Interviewer: The target is an antibiotic biosynthesis monooxygenase from a Chloroflexota bacterium: MIIFEWSLRLAGDGEPPAAEDTGIWLQRQFAGIGWPPPRIFHSNADRDLLRVECRFEDLDSFESAWPRFESAGLGRRLGRELGLEFDDASECRQLYSTQYVRSAVDET

The starting design is a 91-residue minibinder: SEPREPTPAERREFQRKFREFQRLKRIIEANGNRPTPEQEAERERLGRELLAMVRSFEGEPPSRKLEYRVTDIDLLDDGWLIITMRITPKR

A model of the two together, with the target as the first chain:
């Protein structure tokens, strides 16, 4: 299983946008590029940070979907929509729950 | 391809590299999560080697055209191994 995480941090002095409106816009954009529905996280403790999470069954499905995300330029488009500037980062977490991997770690 | 068991030699090598990775992770964390260029290069090398071994055990094909940098490897108490990778933007 692959968990994709896209982080957007407000780069300037602007106020963070309303979470609900940003979430609706992002849900629409991810659907428009054929990606799985994202989970969107806002933190009251870190109001400048927006995190977006998508789950994929495997590496192949993630890598097949990536060109559409990369070409969409959603960080730039959101910035233009809101009159704000964002720094973004993309990470993925690959999860393995197999006895073979655990056996390799646990044995002396 | 199919998942397979590591050989005893592969298990020892994986365990050695995993311990080295965890030691380096602790050193970087103790330094405020600010690795030196040498520490960053070593973490990337160890991470790449460990990921390649995991993929071999799982029968998973090599990564395609995306550029990844392994930034963390963690083993959870419930037996999940999590490999965290940063995706390098294209210029």
């Amino acid at each position: 299983m692959i968990i994709f995480e896209w982080s957007l941090r407000l780069a300037g002095d602007g106020e963070p946008p309303a979470a609900e409106d940003t979430g609706i816009w992002l849900q629409r954009q991810f659907a428009g590029i054929g990606w799985p529905p994202p989970r969107i996280f806002h933190s009251n403790a870190d109001r400048d940070l927006l995190r977006v999470e998508c789950r994929f069954e495997d590496l192949d499905s993630f890598e097949s979907a990536w060109p559409r995300f990369e070409s969409a330029g959603l960080g730039r488009r959101l910035g233009r929509e809101l009159g704000l500037e964002f720094d973004d980062a993309s990470e993925c977490r690959q999860l393995y729950s197999t006895q073979y991997v655990r056996s390799a770690v646990d044995e002396t | 391809s199919e998942p397979r068991e590591p050989t005893p030699a592969e298990r020892r090598e994986f365990q050695r590299k995993f311990r080295e990775f965890q030691r380096l992770k602790r050193i970087i964390e103790a330094n405020g999560n600010r690795p030196t260029p040498e520490q960053e290069a070593e973490r990337e090398r160890l991470g790449r080697e460990l990921l390649a071994m995991v993929r071999s055990f799982e029968g998973e094909p090599p990564s395609r055209k995306l550029e990844y940098r392994v930034t963390d490897i963690d083993l959870l108490d419930d037996g999940w191994l999590i490999i965290t990778m940063r995706i390098t933007p294209k210029r």

How does it sit?

Designer: Its second strand pairs with a target strand, with backbone hydrogen bonds from binder Leu81, Ile83, Met85 and Ile87 to target Tyr96, Gln94, Cys92 and Ser90. At one end, binder Leu66, Tyr68 and Ile87 cover a hydrophobic patch around the target's Phe62 and Trp66. At the other, the binder's helices and opening loop meet the target helix running from Tyr100 to Val105. These structures and all the binding changes are computed, not measured, with each outcome reflecting how a structure prediction model rates the variant's interface.

Interviewer: The first step is Leu66Gln, in a binder loop, where leucine rests against the target's Glu63 and Trp66. What happens?

Designer: It is predicted to destabilize the complex badly. Glutamine finds no lasting contact, and binder Tyr68 leaves the target's Cys92. A polar amide is probably a poor cover for the tryptophan ring. The starting design remains the parent sequence, the one each edit builds on.

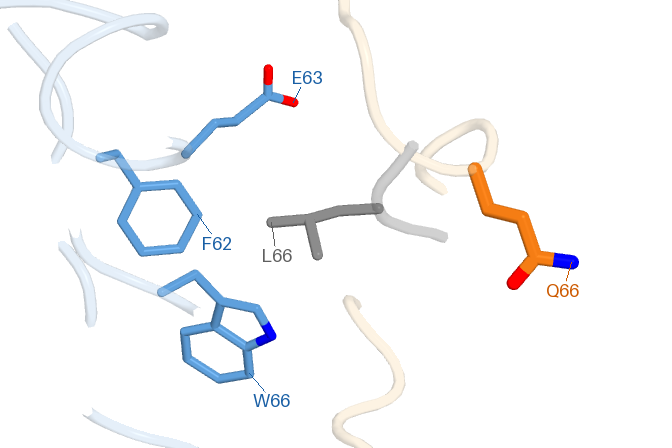
Leu66Gln, with the old side chain gray, the new one orange, and target Phe62, Glu63 and Trp66 blue. Here and below, any dashes link polar atoms that lie close in one sampled model; the discussion ignores those that don't recur across predictions.

Interviewer: What about Phe14Thr/Pro61Lys? Phe14, in the first helix, touches the target's Ala104 and Val105, while Pro61, in a loop, has no regular partner.

Designer: Predicted binding is improved, and both edits enter the parent sequence. Thr14 keeps the Ala104 contact and Lys61 grazes the target's Leu59. Binder Glu60 also reaches Leu59, and binder Val54 meets target Val101. Replacing proline may let the loop settle closer, but this step cannot separate the edits.

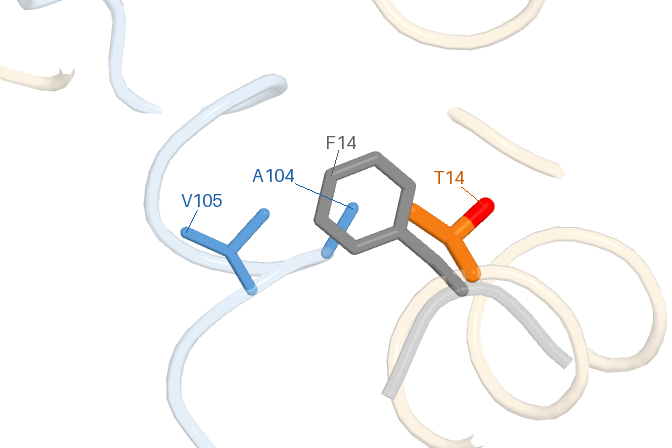
Phe14Thr beside target Ala104 and Val105.

Interviewer: Thr14Phe restores the ring where threonine touches the target's Ala104. What does that do?

Designer: Predicted binding is essentially unchanged, so Thr14 stays. Phenylalanine regains the target's Val105, but binder Phe18 loses it. Since either residue serves at position 14, Lys61 is the likelier source of the earlier gain.

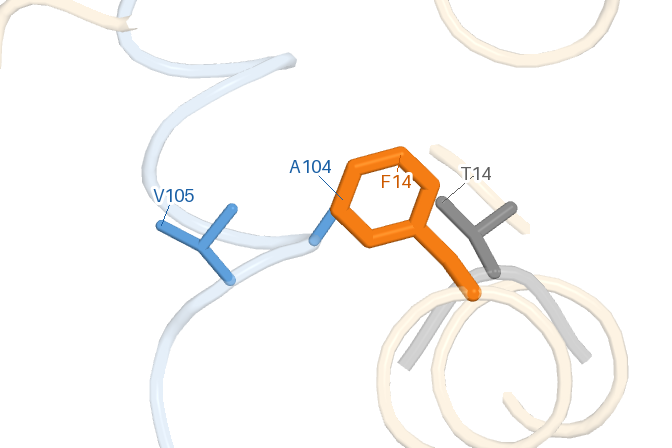
Thr14Phe beside target Ala104 and Val105.

Interviewer: Take Arg11Glu/Arg55Lys. Arg11, in the first helix, lies against the target's Ser103; Arg55, in the second, skims its Leu59, Gln94 and Tyr96.

Designer: Predicted affinity falls steeply. Lys55 makes the same faint contacts, but Glu11 only brushes the target's Tyr100, which binder Pro3 and Glu5 both release. Reversing a charge near the target's acidic tail could be responsible, though neither edit is tested alone.

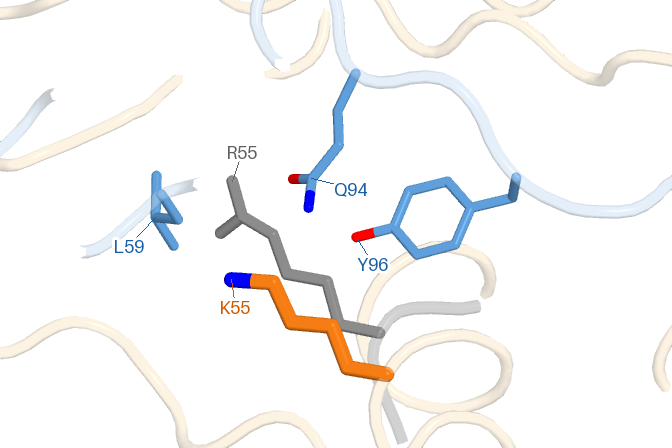
Arg55Lys near target Leu59, Gln94 and Tyr96.

Interviewer: And Glu5Tyr/Gln15Met? The binder's Glu5, in the opening loop, touches target Tyr100, and Gln15, in the first helix, hydrogen-bonds to the backbone of target Ser103 and Ala104.

Designer: That variant is much less likely to bind, by the model. Tyr5 still meets Tyr100, while Met15 trades the hydrogen bonds for contact with the target's Val101 and Val105. Methionine lacks glutamine's amide for holding exposed backbone, a plausible cost, although the tyrosine may contribute.

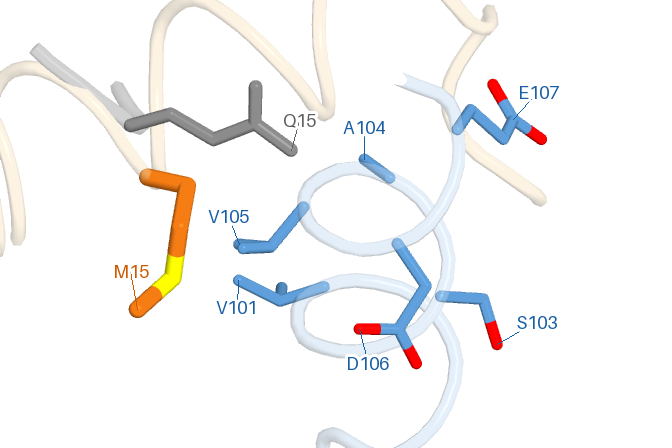
Gln15Met among target Val101, Ser103, Ala104 and Val105.

Interviewer: Phe18Leu/Arg55Ser changes both helices. Phe18 leans on the target's Val105, and Arg55 has those light contacts around the target's Gln94.

Designer: The pair is expected to hurt a great deal. Neither new residue holds on to the target, the binder shifts position, and its Thr14 and Phe57 leave the target's Ala104. The smaller side chains probably fail to span the gap, but the blame cannot be divided.

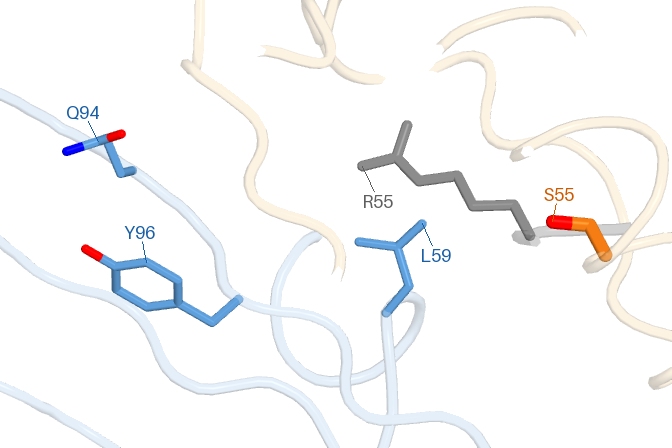
Arg55Ser near target Leu59, Gln94 and Tyr96.

Interviewer: How does Pro6Val fare, given that this loop proline sits against the target's Tyr100?

Designer: Predicted binding is reduced. Valine keeps that contact, but binder Pro3 and Glu5 lose theirs, and binder Arg11 leaves target Ser103. Proline's rigid ring likely shapes the loop so that its neighbors also reach the tyrosine.

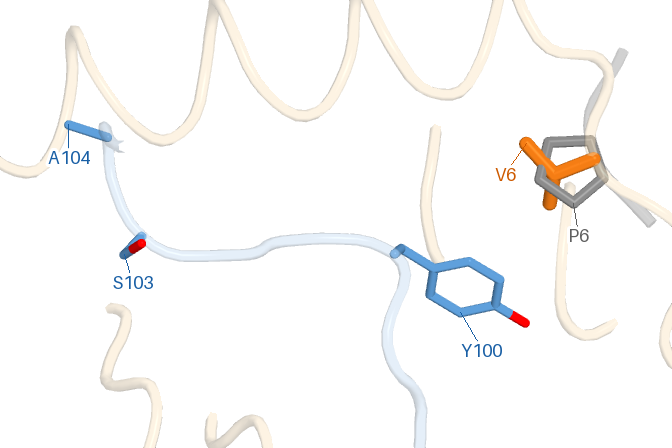
Pro6Val near target Tyr100, Ser103 and Ala104.

Interviewer: Glu60Asp shortens a loop residue that touches the target's Leu59 and hydrogen-bonds to its Gln94 and Tyr96. What follows?

Designer: Predicted affinity falls. Aspartate comes only into glancing contact with Gln94 and Tyr96, and a new hydrogen bond from binder Arg55 to Gln94 does not compensate. The charge is the same, so reach appears to be what matters.

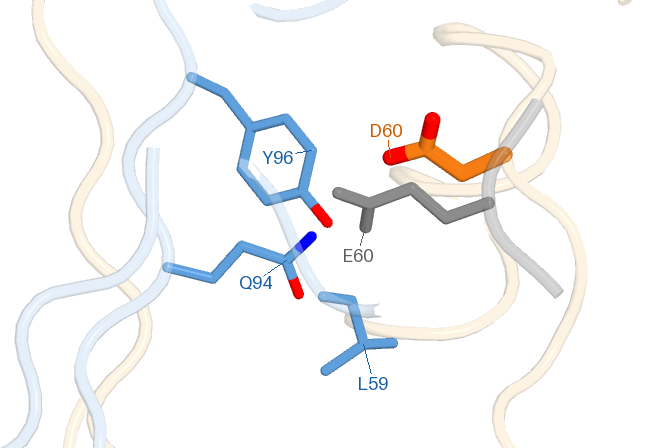
Glu60Asp near target Leu59, Gln94 and Tyr96.

Interviewer: In the same loop, Ser63Ala removes a hydroxyl from a residue hydrogen-bonded to the target's Glu63.

Designer: The model sees no real change in binding, and serine is kept. Alanine lightly touches the target's Leu59 and Glu63, while the backbone of binder Lys65 bonds to Glu63. That substitute may be why the hydroxyl is dispensable.

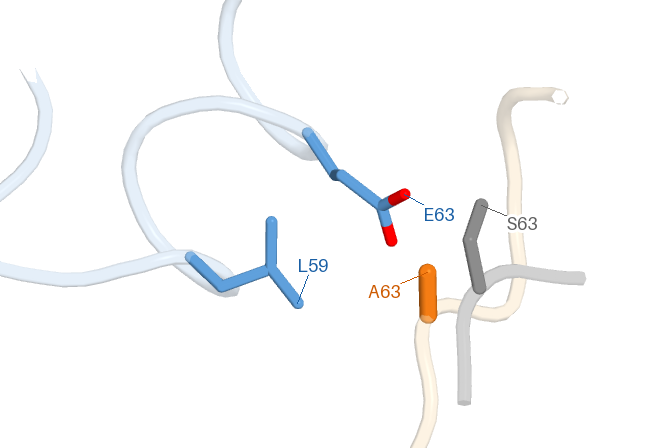
Ser63Ala near target Leu59 and Glu63.

Interviewer: What of Leu66Ile? In the parent sequence, that leucine rests on the target's Trp66.

Designer: It is predicted to stabilize the complex and is carried forward. Isoleucine touches the target's Glu63 as well as Trp66, and binder Glu60 settles against target Tyr96. Unlike glutamine, it keeps the site hydrophobic, and branching close to the backbone may steady the loop.

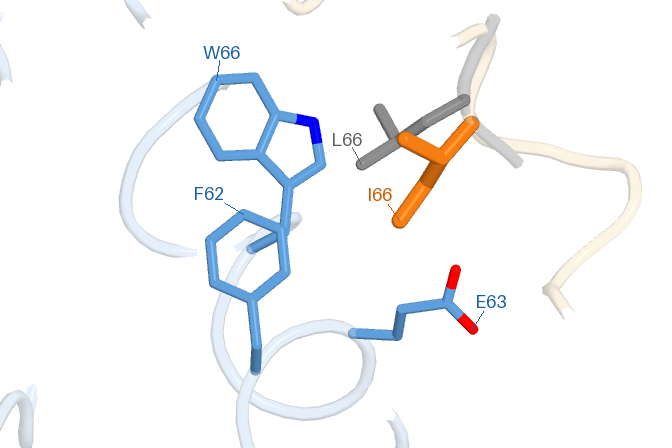
Leu66Ile beside target Phe62, Glu63 and Trp66.

Interviewer: Consider Glu60Leu/Met85Leu. Glu60 hydrogen-bonds to the target's Gln94 and Tyr96, and Met85, on the pairing strand, lies against the target's Cys92.

Designer: Predicted binding is sharply reduced. Leu60 touches only the target's Leu59. Leu85 keeps the backbone bond to Cys92, but its side chain meets Gln94 instead. Leucine cannot replace glutamate's hydrogen bonds, which fits the aspartate result, though either edit could be costly.

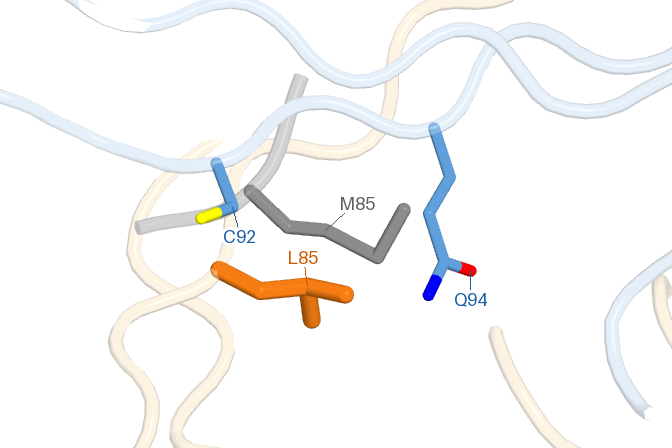
Met85Leu beside target Cys92 and Gln94.

Interviewer: Then Ser63Lys/Ile83Val? Ser63 now bonds through its backbone to the target's Glu63, while Ile83 pairs with the target's Gln94 and touches its Tyr96.

Designer: Together they are predicted to destabilize the complex severely. Both positions keep those contacts, and Lys63 even adds a salt bridge to the target's Asp60. However, binder Tyr68 loses target Phe62, Glu63 and Cys92. That loss may outweigh the salt bridge; which edit causes it is unclear.

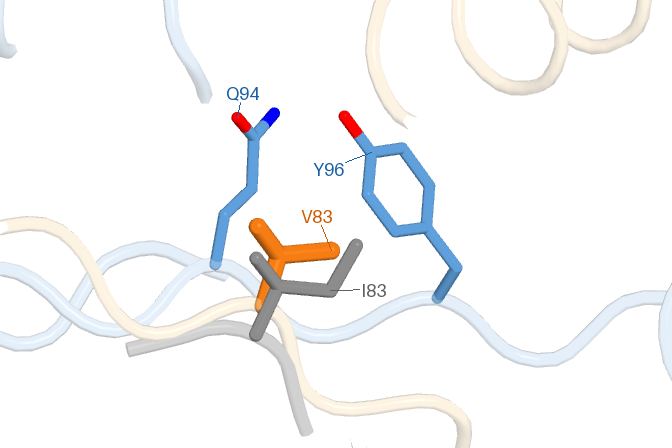
Ile83Val beside target Gln94 and Tyr96.

Interviewer: Glu60Leu/Ile87Phe replaces the hydrogen-bonding glutamate along with a strand residue nestled among the target's Phe4, Phe62, Trp66, Ser90 and Cys92.

Designer: By the model, this design is far less likely to bind. It has no reliable placement on the target, so there are no new contacts to read. Losing the polar anchor while crowding the hydrophobic patch is a possible explanation.

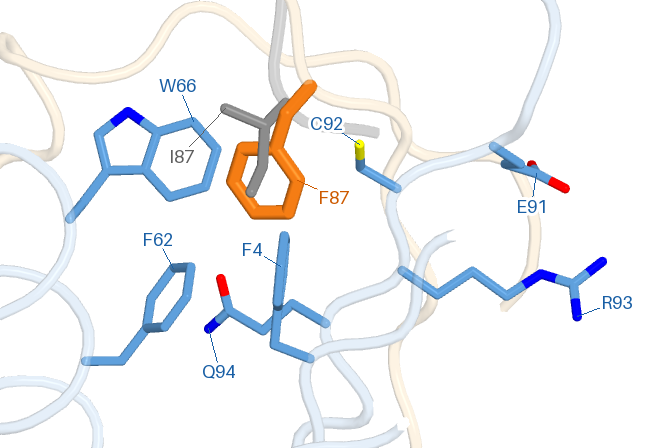
Ile87Phe with target Phe4, Phe62, Trp66 and Cys92.

Interviewer: What about Tyr68Phe/Ile87Phe? Ile87 occupies that patch, and Tyr68, on the first strand, touches the target's Phe62 and Cys92 and hydrogen-bonds to its Glu63.

Designer: Predicted affinity drops a long way. Phe68 keeps the nonpolar contacts and adds the target's Leu59, but loses the hydrogen bond. Phe87 stays in the patch and also reaches target Glu91, so more contact need not mean a better fit. Both variants containing Phe87 fare poorly, suggesting it is too bulky, but each carries another edit.

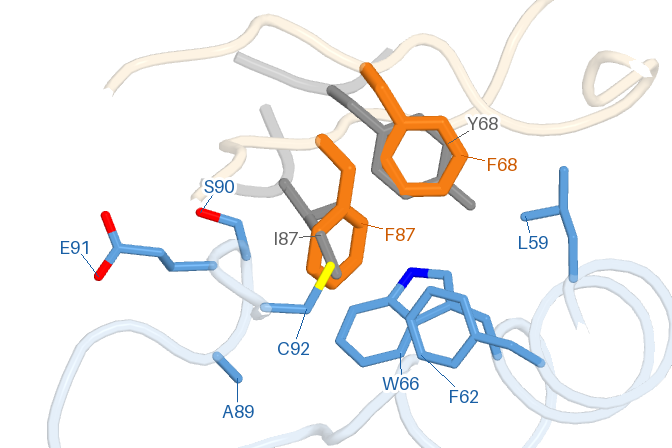
Tyr68Phe/Ile87Phe among target Leu59, Phe62, Trp66 and Cys92.

Interviewer: How about Glu5Arg/Ile82Val? The binder's Glu5 touches target Tyr100, and Ile82, on the pairing strand, touches target Arg93.

Designer: Predicted binding stays about level, so neither is adopted. Both new residues keep the same partners. Position 5 probably offers Tyr100 a stretch of side chain whatever its charge, and valine, like isoleucine, suits a strand.

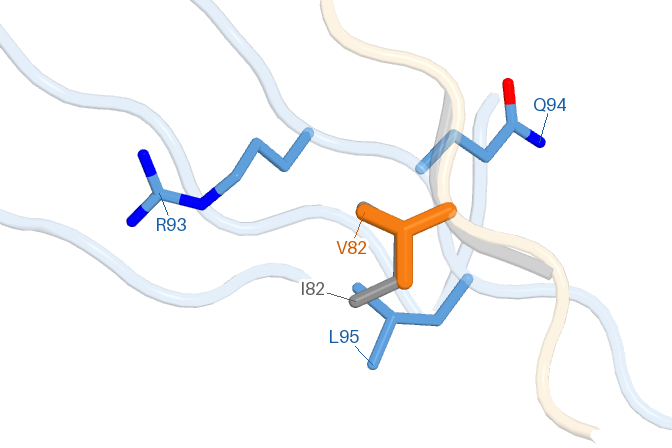
Ile82Val near target Arg93, Gln94 and Leu95.

Interviewer: And Met85Ile alone, where methionine pairs with and lies against the target's Cys92?

Designer: It is expected to hurt considerably. Isoleucine retains both interactions and adds the target's Gln94, while farther off, binder Glu58 loses target Thr98. The local contacts do not explain the drop. Leucine also met Gln94, so perhaps branched side chains fit less well here than slender, flexible methionine.

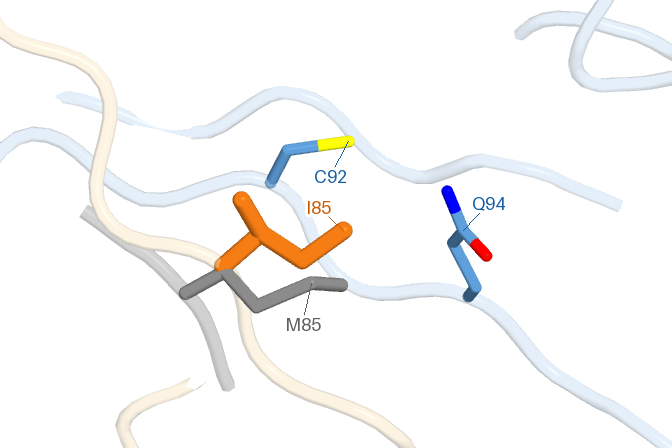
Met85Ile beside target Cys92 and Gln94.

Interviewer: Thr84Gln changes the neighboring strand residue, which touches the target's Glu91 and Arg93. What is the effect?

Designer: There is little difference in predicted affinity, and threonine stays. Glutamine keeps Arg93 and hydrogen-bonds to the target's Glu5 and Glu91. Such bonds may gain little because water can satisfy the same groups.

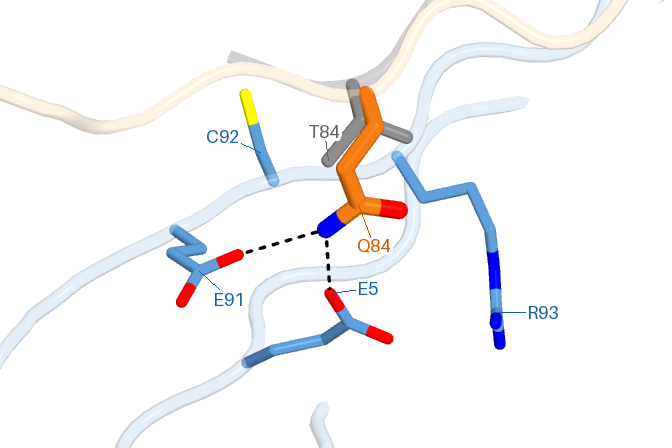
Thr84Gln near target Glu5, Glu91 and Arg93.

Interviewer: Which design comes out best overall?

Designer: The one carrying Phe14Thr/Pro61Lys/Leu66Ile. Its interface is confidently modelled, and its predicted binding is greatly improved over the start. Its sequence is: SEPREPTPAERRETQRKFREFQRLKRIIEANGNRPTPEQEAERERLGRELLAMVRSFEGEKPSRKIEYRVTDIDLLDDGWLIITMRITPKR

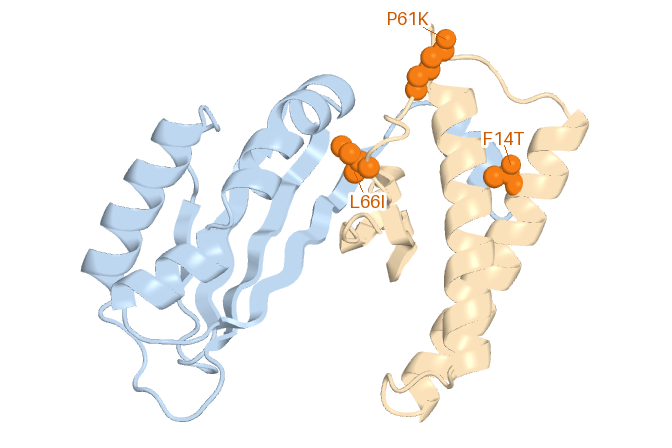
The final complex, with the target pale blue, the binder pale orange, and side chains that differ from the start as orange spheres.

Interviewer: So what does this target want from a binder?

Designer: The predictions favor a strand paired along the target's Ser90 to Tyr96, with unbranched methionine at binder position 85. Over the target's Phe62 and Trp66, they favor isoleucine at binder position 66, ahead of leucine and far ahead of glutamine. Binder position 60 needs glutamate's reach to hydrogen-bond with target Gln94 and Tyr96, and lysine seems preferable to proline at 61. Binder Pro6 is favored against target Tyr100.

Paired edits argue, less directly, for keeping binder Ile87 and Tyr68 at the hydrophobic patch, and binder Arg11, Gln15 and Phe18 along the target helix. Binder positions 5, 14, 63, 82 and 84 each tolerate at least one alternative. By these predictions, avoid a polar residue at 66, a shorter or nonpolar one at 60, branching at 85 and probably extra bulk at 87.